Designing an antibody against RNA polymerase subunit sigma-70

The surface that this antibody covered on RNA polymerase subunit sigma-70 was mostly helical, drawn from both ends of the target sequence, and mixed hydrophobic side chains with charges of both signs. All structures and changes in binding described here were predictions from a computational model, not measurements.

Target sequence: MDKKLLSDYIDACAMVKETEQEIKKLKQKKIKIAEGVVKGSNPEFPYQPRNFHIHGTEFGYADDMNLRRKEKVLEERKKRAEEIKTQTEEWMNSIPLRMQRIVKYKIFEGLSWEETAGRLGRKANGDSLRMEFHNFMKKIK

Starting antibody Fv: VH: QVQLVETGGGLVQPGGSLRLSCEASEIPYDDDTMTWVRQAPGKGLEWVSLIRASGFSLLSDSLKGRFTVSRDNSKNTMNLEMNSLRAGDTAVYYCARGDLFNPLLDNVWGQGTTVTVSS VL: AIQLTQSPSSLSASVGDRVTITCQATHDLSAELNWYQQKPGKAPKLLIYDASNLQTGVPSRFSGSGFGTTFTFTISSLQPEDIATYFCHQQNYVRGIFGPGTKVEIK

A model of the two together, with the target as the first chain:
């Protein structure tokens, strides 16, 4: 239950990031297809008079539908991640404050172990903090 | 400390199937993440899949649809079902265990099991 | 998808030499990059995590640095037991990608 919430949140965030990357790729494909024709008689660079044509490739109806579907999936995945975050925050009230701060910095804010250790006011070595949290997680169900 | 043992490797024809297993020697943590990594002869390391204690799993995009990962927490095992095998799947397959933040961070790896796909 | 490159792909050096390996990423990784050592016939071993943190039990001659897209791994004084292939590894909370590796040999 409790441990599952942390992994569920991490996984939900990863799916959001993967979906964002897929959408960026589709948008980049759309931008590249929209490039114009460069005429050889110097439209933008006066020193290039060439007979060129740029193949108009299509971002077709199927590609547009795929982009729209991915954007809908992204919104659903963001909503799921927020739901899990809320559940995780409720669960955090049942664990020691020090562990709550570790979850906040490491999981919610995405800091490195060394950065998390700095936020906790330690001179700290991030590896010792990682092991402390790992040992704590071993003890709970 | 935890030891991981991979089994199920062997020689198989193209198009064939194999099931690899990874068994942990101690009672696993419920939050343990287990990972498959493969290495073709003379090549680098390639991430294959992970599976969390929760049952959440991901596979490499290139293997999606042919491979399936599963785990049985009561038996401390993870399995990799490999179907439609190709010569390019010839590799040593390692299992590894990690924590929630980095599946490979615990630095606990098995010794590997060899899969050879040849006609 | 994120891709990693390493340079050099191989190197030969003498015992006591300083060895430097570079890993380049196509995307900003912040500090989320690890370094693994793999000796022939053995499973990989984690040496450096989060770009610069030395894993427990790893000799202090190994170090790492970098942030963003460029990362450096250094062996300050190469020892005979350091003959291995070294991989950078992009840390992702659910999946990870390895670089192509750098073979290190003794002259």
């Amino acid at each position: 239950m409790d441990k599952k919430l942390l992994s569920d949140y991490i996984d939900a965030c990863a799916m959001v990031k993967e979906t964002e990357q897929e959408i960026k790729k589709l948008k980049q494909k759309k931008i590249k297809i929209a490039e114009g024709v460069v005429k050889g008689s110097n439209p933008e660079f006066p020193y290039q008079p060439r007979n060129f044509h740029i193949h108009g490739t299509e971002f077709g109806y199927a590609d547009d539908m795929n982009l729209r579907r991915k954007e809908k999936v992204l919104e659903e995945r963001k909503k799921r991640a927020e739901e899990i975050k809320t559940q995780t925050e409720e669960w955090m009230n049942s664990i020691p404050l020090r562990m709550q701060r570790i979850v906040k910095y490491k999981i919610f804010e995405g800091l490195s172990w060394e950065e998390t250790a700095g936020r906790l006011g330690r001179k700290a070595n991030g590896d010792s903090l990682r092991m402390e949290f790992h040992n704590f997680m071993k003890k709970i169900k | 400390q935890v030891q991981l043992v991979e089994t199920g490797g062997g020689l198989v024809q193209p198009g064939g199937s194999l099931r690899l297993s990874c068994e942990a020697s101690e009672i696993p943590y419920d939050d343990d993440t287990m990972t498959w990594v493969r290495q073709a002869p003379g090549k680098g390391l390639e991430w294959v899949s992970l599976i969390r204690a929760s049952g959440f799993s991901l596979l490499s995009d290139s293997l999606k649809g042919r491979f399936t990962v599963s785990r049985d927490n009561s038996k401390n095992t993870m399995n990799l079902e490999m179907n439609s095998l190709r010569a390019g799947d010839t590799a040593v397959y390692y299992c590894a265990r990690g924590d929630l933040f980095n599946p490979l961070l615990d630095n606990v790896w098995g010794q590997g099991t060899t899969v050879t796909v040849s006609s | 998808a994120i891709q990693l490159t390493q340079s050099p792909s191989s190197l030969s050096a003498s015992v006591g030499d300083r060895v430097t390996i570079t890993c380049q990423a196509t995307h900003d990784l912040s500090a989320e990059l690890n370094w693994y050592q793999q000796k022939p016939g053995k499973a990989p071993k984690l040496l450096i995590y989060d770009a610069s943190n030395l894993q427990t039990g790893v000799p202090s001659r190994f170090s790492g640095s970098g942030f963003g897209t460029t990362f450096t791994f250094t062996i300050s004084s190469l020892q005979p037991e350091d003959i291995a292939t070294y991989f950078c590894h992009q840390q992702n909370y659910v999946r990870g990608i390895f670089g192509p590796g750098t073979k290190v040999e003794i002259k």

Heavy-chain residues carry the prefix H:, light-chain residues L:, and target residues none. Numbering runs sequentially along each chain rather than following an antibody scheme. Each mutant was made from, and compared with, the best design so far, called the parent sequence.

1. L:T56K, in CDR-L2, performed about the same as the parent sequence in silico. L:Thr56 had hydrogen-bonded to Asp127, whereas the lysine found no lasting partner despite its complementary charge. A salt bridge appeared between L:Glu32 and Lys106, so the hydrogen bond was either dispensable or compensated. The mutation was not kept.

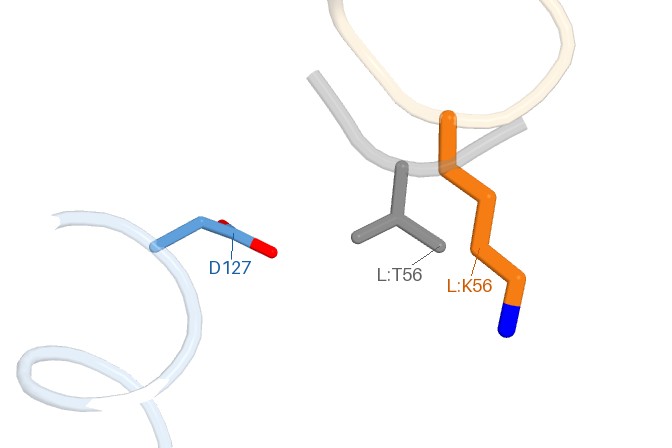
L:T56K beside Asp127, with the old side chain gray, the new one orange and the target's residues blue. Throughout, dashed lines are the polar contacts of just the one model drawn; a bond that most other predictions lack is treated as absent in the text.

2. H:Y29F with H:S54D made a poorer predicted binder. In CDR-H1, H:Tyr29 had rested against His134 and Lys138, while H:Ser54 in CDR-H2 only grazed Lys4 and Asp8. The mutant could not be placed reliably on the target. Losing the tyrosine hydroxyl or bringing a negative charge near Asp8 might have been responsible, and both mutations were dropped.

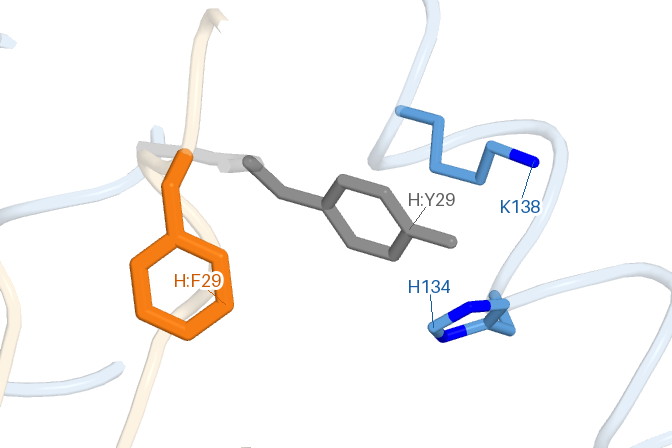
H:Y29F with His134 and Lys138, overlaid on the earlier design's pose.

3. The CDR-H3 mutation H:D99E underperformed in silico. H:Asp99 had made only glancing contact with Arg130 and His134, yet lengthening it by one methylene left no trustworthy pose. Negative charge alone was apparently insufficient here.

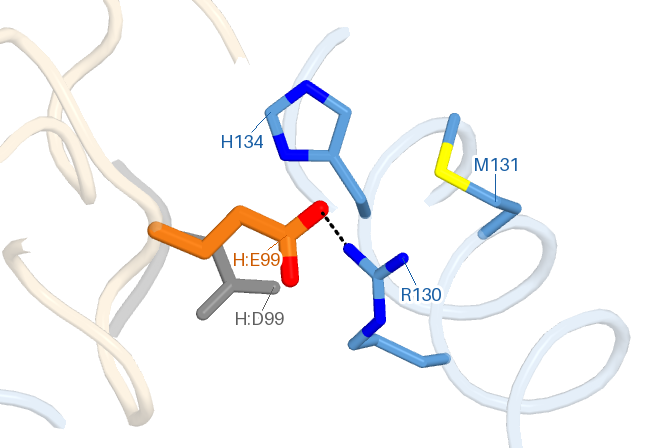
H:D99E near Arg130, Met131 and His134.

4. H:D99Q was a poorer predicted binder too, again without a dependable pose. Glutamine is neutral but shares glutamate's length, which suggested that this position beside Arg130 and His134 suited a short side chain, perhaps to preserve the loop's shape. H:Asp99 stayed.

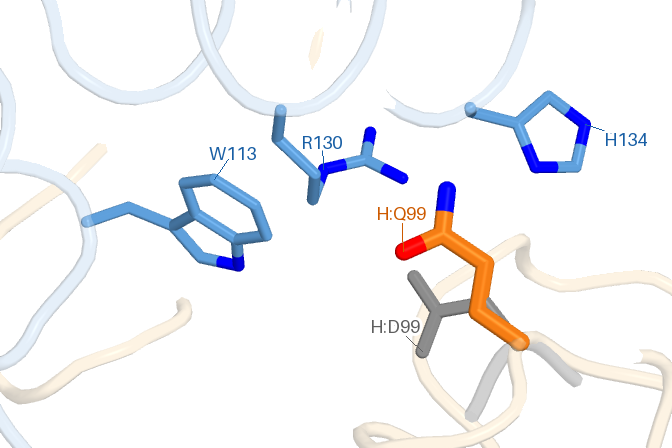
H:D99Q with Trp113, Arg130 and His134, overlaid on the earlier design's pose.

5. Combining H:F56W and H:L105A gave a mutant that underperformed in silico. H:Phe56 in CDR-H2 had lain against Asp11, and H:Leu105 in CDR-H3 against Arg130. With the first enlarged and the second trimmed, the binding arrangement became uncertain. Crowding or lost packing could have explained it, and neither mutation was retained.

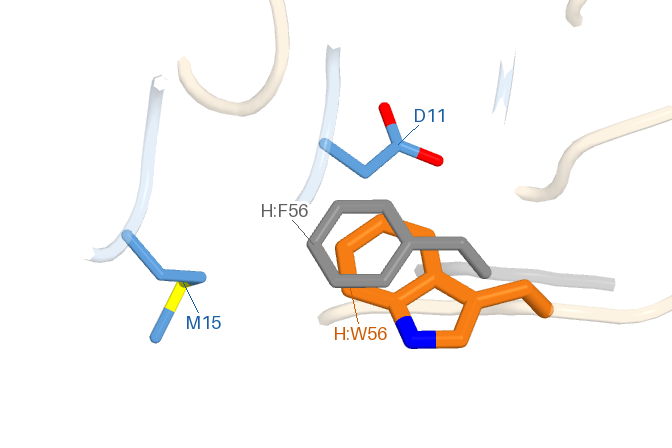
H:F56W next to Asp11 and Met15.

6. L:Q91E, in CDR-L3, outperformed the parent sequence in silico. The glutamine had merely brushed Lys106, but the glutamate packed against Arg130 and formed a salt bridge with it, plausibly a better match for this basic patch. The antibody also shifted: H:Lys64 paired with Glu18 and H:Asp99 hydrogen-bonded to His134, while L:Tyr49 and L:Thr56 each lost a hydrogen bond to Asp127. This mutant became the parent sequence.

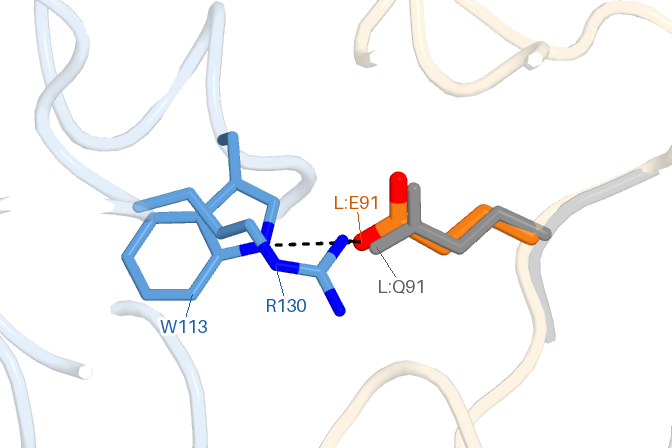
L:Q91E with Trp113 and Arg130, the old binder overlaid on the new pose.

7. H:L58R plus H:F101L left predicted binding roughly unchanged. In CDR-H2, H:Leu58 had packed against Glu18; the arginine formed a salt bridge with it and leaned on Met15. In CDR-H3, leucine kept the phenylalanine's contacts with Ile107, Trp113 and Phe133 but lost Ile10 and Lys106. The new charge pair may have offset reduced packing, although the pose also moved. Neither mutation was carried forward.

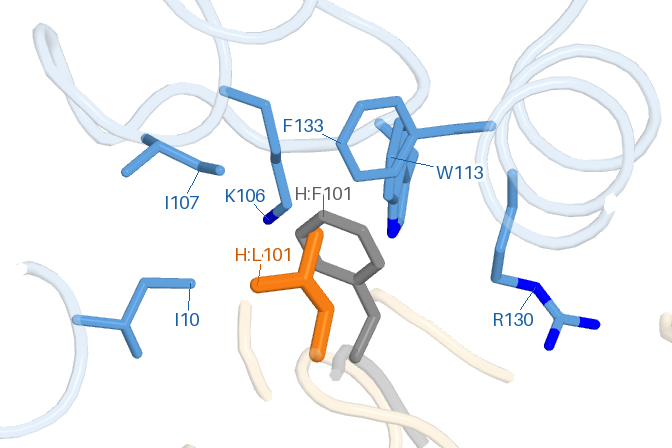
H:F101L among Ile10, Lys106, Ile107, Trp113, Arg130 and Phe133.

8. A better predicted binder came from H:N102S together with L:Y49L. In CDR-H3, the serine hydrogen-bonded to Arg130, which the asparagine had scarcely reached. The framework leucine kept the tyrosine's packing against Met131 and added Arg130. Arginine offers both a polar tip and a hydrocarbon stem, so either mutation could have helped. Both entered the parent sequence.

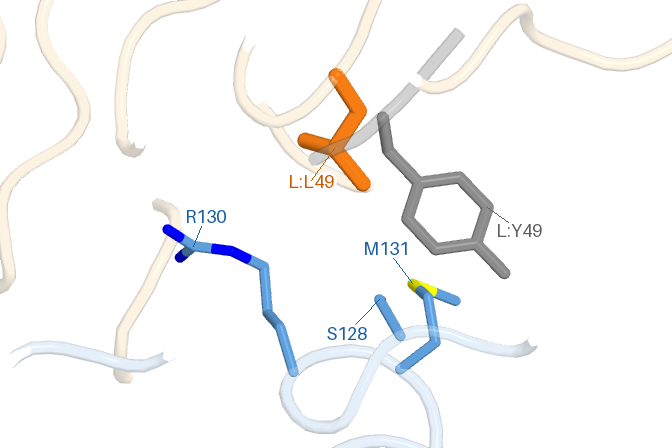
L:Y49L beside Ser128, Arg130 and Met131.

9. The reversion H:S102N, paired with L:Y93D, underperformed in silico. The asparagine gave up the hydrogen bond to Arg130. In CDR-L3, L:Tyr93 had packed against Ile10 and Lys106 and hydrogen-bonded to the latter's backbone, whereas the short aspartate only skimmed Lys17. L:Glu91 regained a salt bridge to Arg130 that had lapsed, apparently too little to compensate. Both mutations were discarded.

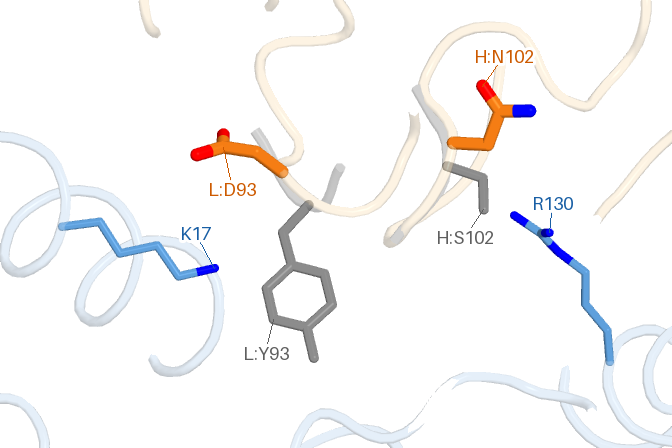
L:Y93D and H:S102N with Lys17 and Arg130, the old binder overlaid on the new pose.

10. With H:L58M and L:D50L, the antibody was a better predicted binder. H:Leu58 had by then only slight contact with Met15, while the flexible methionine reached Ala14 and Glu18. In CDR-L2, leucine exchanged the aspartate's salt bridge to Arg130 for packing against Trp113 and Asp127. Covering the tryptophan and removing a negative charge near Asp127 may have repaid that loss, though the methionine could also have contributed. Both were kept.

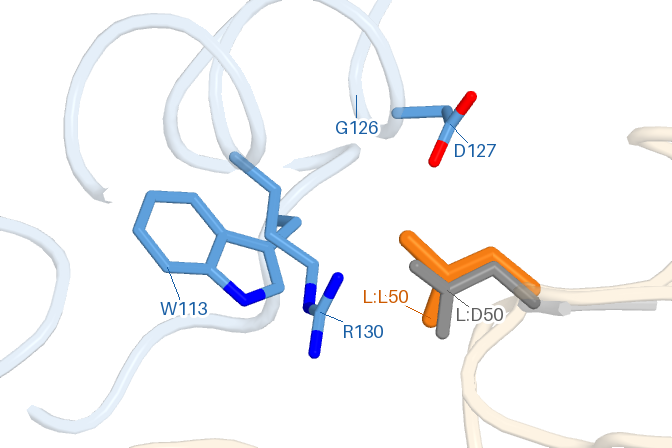
L:D50L among Trp113, Gly126, Asp127 and Arg130.

11. L:G96A outperformed the parent sequence in silico and was adopted. Neither glycine nor alanine made steady contact with the target, so the effect was probably indirect, perhaps a stiffening of CDR-L3. Elsewhere, H:Asp106 gained a salt bridge to Arg130 and H:Phe101 picked up Ile10 while losing Trp113.

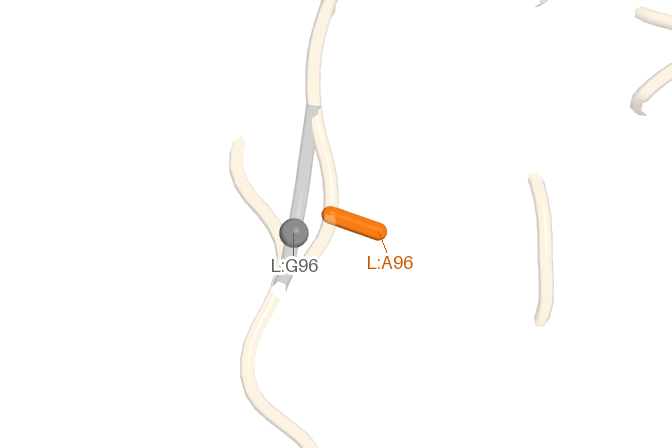
L:G96A, with no target residue close enough to be drawn.

12. H:L105S produced a poorer predicted binder. The leucine had packed against Arg130, and the small, polar serine no longer held any target contact. Arg130 also lost its hydrogen bond to H:Ser102 and its salt bridge to H:Asp106, suggesting that the leucine helped position it for those partners. H:Leu105 was retained.

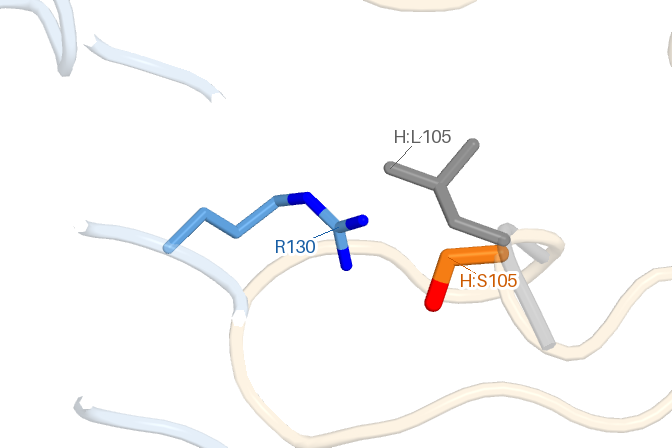
H:L105S beside Arg130.

13. The CDR-H1 mutation H:T33S yielded a better predicted binder and joined the parent sequence. Neither threonine nor serine engaged the target consistently, and the one gain elsewhere was H:Met58 packing against Ala14. The contacts did little to explain the improvement.

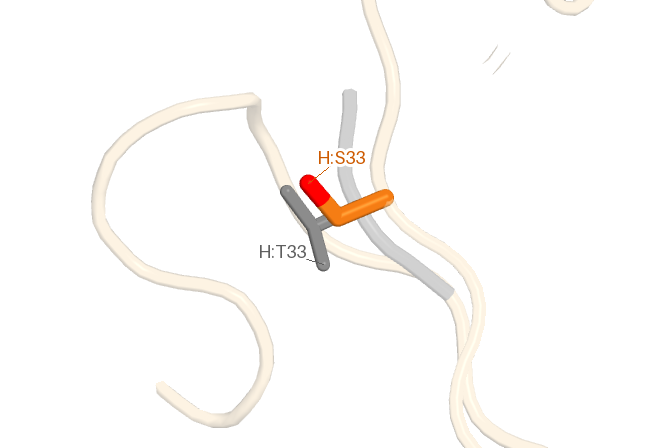
H:T33S, with no target residue near enough to be shown.

14. L:L50Y underperformed by a wide margin in silico. The tyrosine kept the leucine's packing against Trp113, Asp127 and Arg130, added Gly126, and hydrogen-bonded to Trp113 and Arg130. However, H:Asp31 lost its salt bridge to Lys3, and H:Phe101 traded Leu6 and Met137 for Ile107 and Trp113. The bulky ring may have improved its own surroundings at the expense of the wider fit, and L:Leu50 stayed.

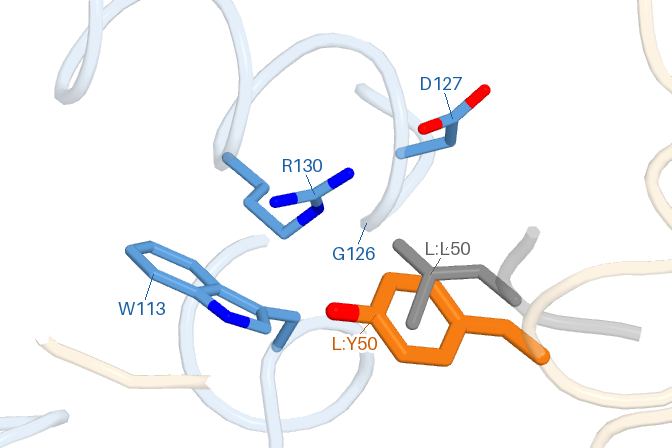
L:L50Y among Trp113, Gly126, Asp127 and Arg130.

15. H:F101K was a much poorer predicted binder and was rejected. H:Phe101 had nestled among Leu6, Ser7, Ile10, Phe133 and Met137, and with lysine no reliable pose emerged. Since leucine had been tolerated in mutant 7, albeit alongside another mutation, the likely problem was placing a charge in a hydrophobic patch.

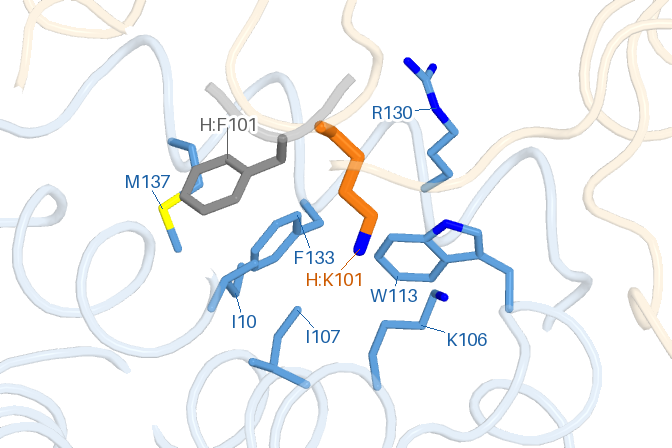
H:F101K with Ile10, Lys106, Ile107, Trp113, Arg130, Phe133 and Met137, overlaid on the earlier design's pose.

16. H:L105D heavily underperformed the parent sequence in silico and was set aside. The aspartate replaced leucine's packing against Arg130 with a salt bridge, but H:Ser102 lost its hydrogen bond to that arginine and H:Phe101 slipped off Leu6 and Met137. As with serine, the result suggested that this position needed nonpolar bulk, for which even a matching charge was no substitute.

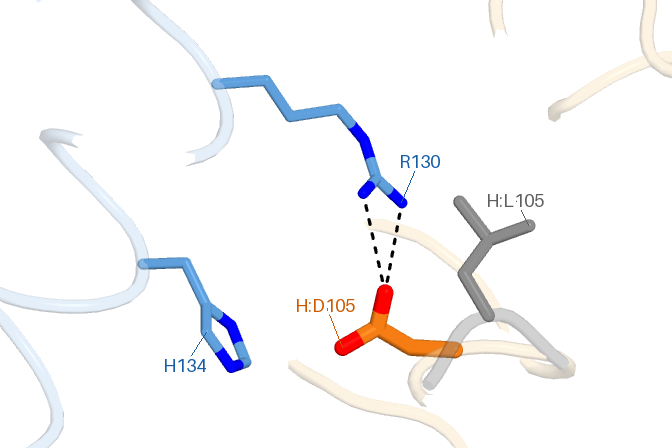
H:L105D near Arg130 and His134.

The best design overall was mutant 13, a far better predicted binder than the starting antibody, with a confidently modelled interface. It carried H:T33S, H:L58M, H:N102S, L:Y49L, L:D50L, L:Q91E and L:G96A.

Final sequence: VH: QVQLVETGGGLVQPGGSLRLSCEASEIPYDDDSMTWVRQAPGKGLEWVSLIRASGFSMLSDSLKGRFTVSRDNSKNTMNLEMNSLRAGDTAVYYCARGDLFSPLLDNVWGQGTTVTVSS VL: AIQLTQSPSSLSASVGDRVTITCQATHDLSAELNWYQQKPGKAPKLLILLASNLQTGVPSRFSGSGFGTTFTFTISSLQPEDIATYFCHQENYVRAIFGPGTKVEIK

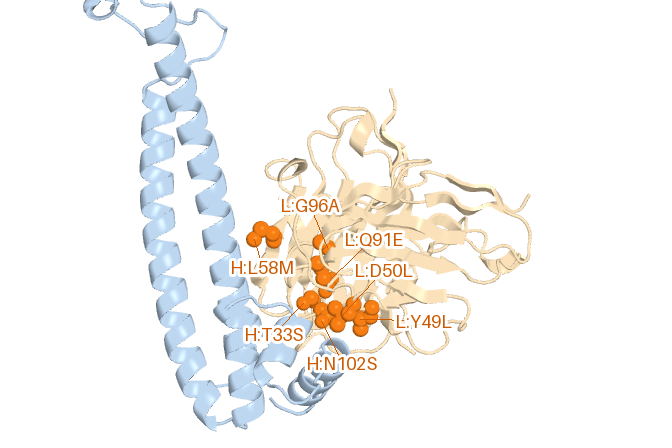
The whole final complex, with the target pale blue, the binder pale orange and side chains that differ from the start shown as orange spheres.

Against this target, the predictions favored a hydrophobic anchor, H:Phe101, in the patch around Leu6, Ile10, Phe133 and Met137, with L:Tyr93 covering Ile10 and Ile107 nearby. Arg130 was the other focus, best served by a mixture of partners: leucines at H:105, L:49 and L:50 for packing, H:Ser102 for a hydrogen bond and H:Asp106 for a salt bridge. L:Glu91 also helped, although its own salt bridge did not persist in the final model.

Around this core, the favored design paired opposite charges: H:Asp31 with Lys3, H:Arg52 with Asp11, L:Glu32 with Lys106, and H:Lys64 and L:Arg95 with Glu18. It kept a short aspartate at H:99 facing His134, and benefited from alanine at L:96 and serine at H:33, both out of steady contact with the target. The predictions argued against lysine at H:101, small polar or acidic residues at H:105, longer side chains at H:99 and tyrosine at L:50, even where the replacement added a hydrogen bond or salt bridge of its own.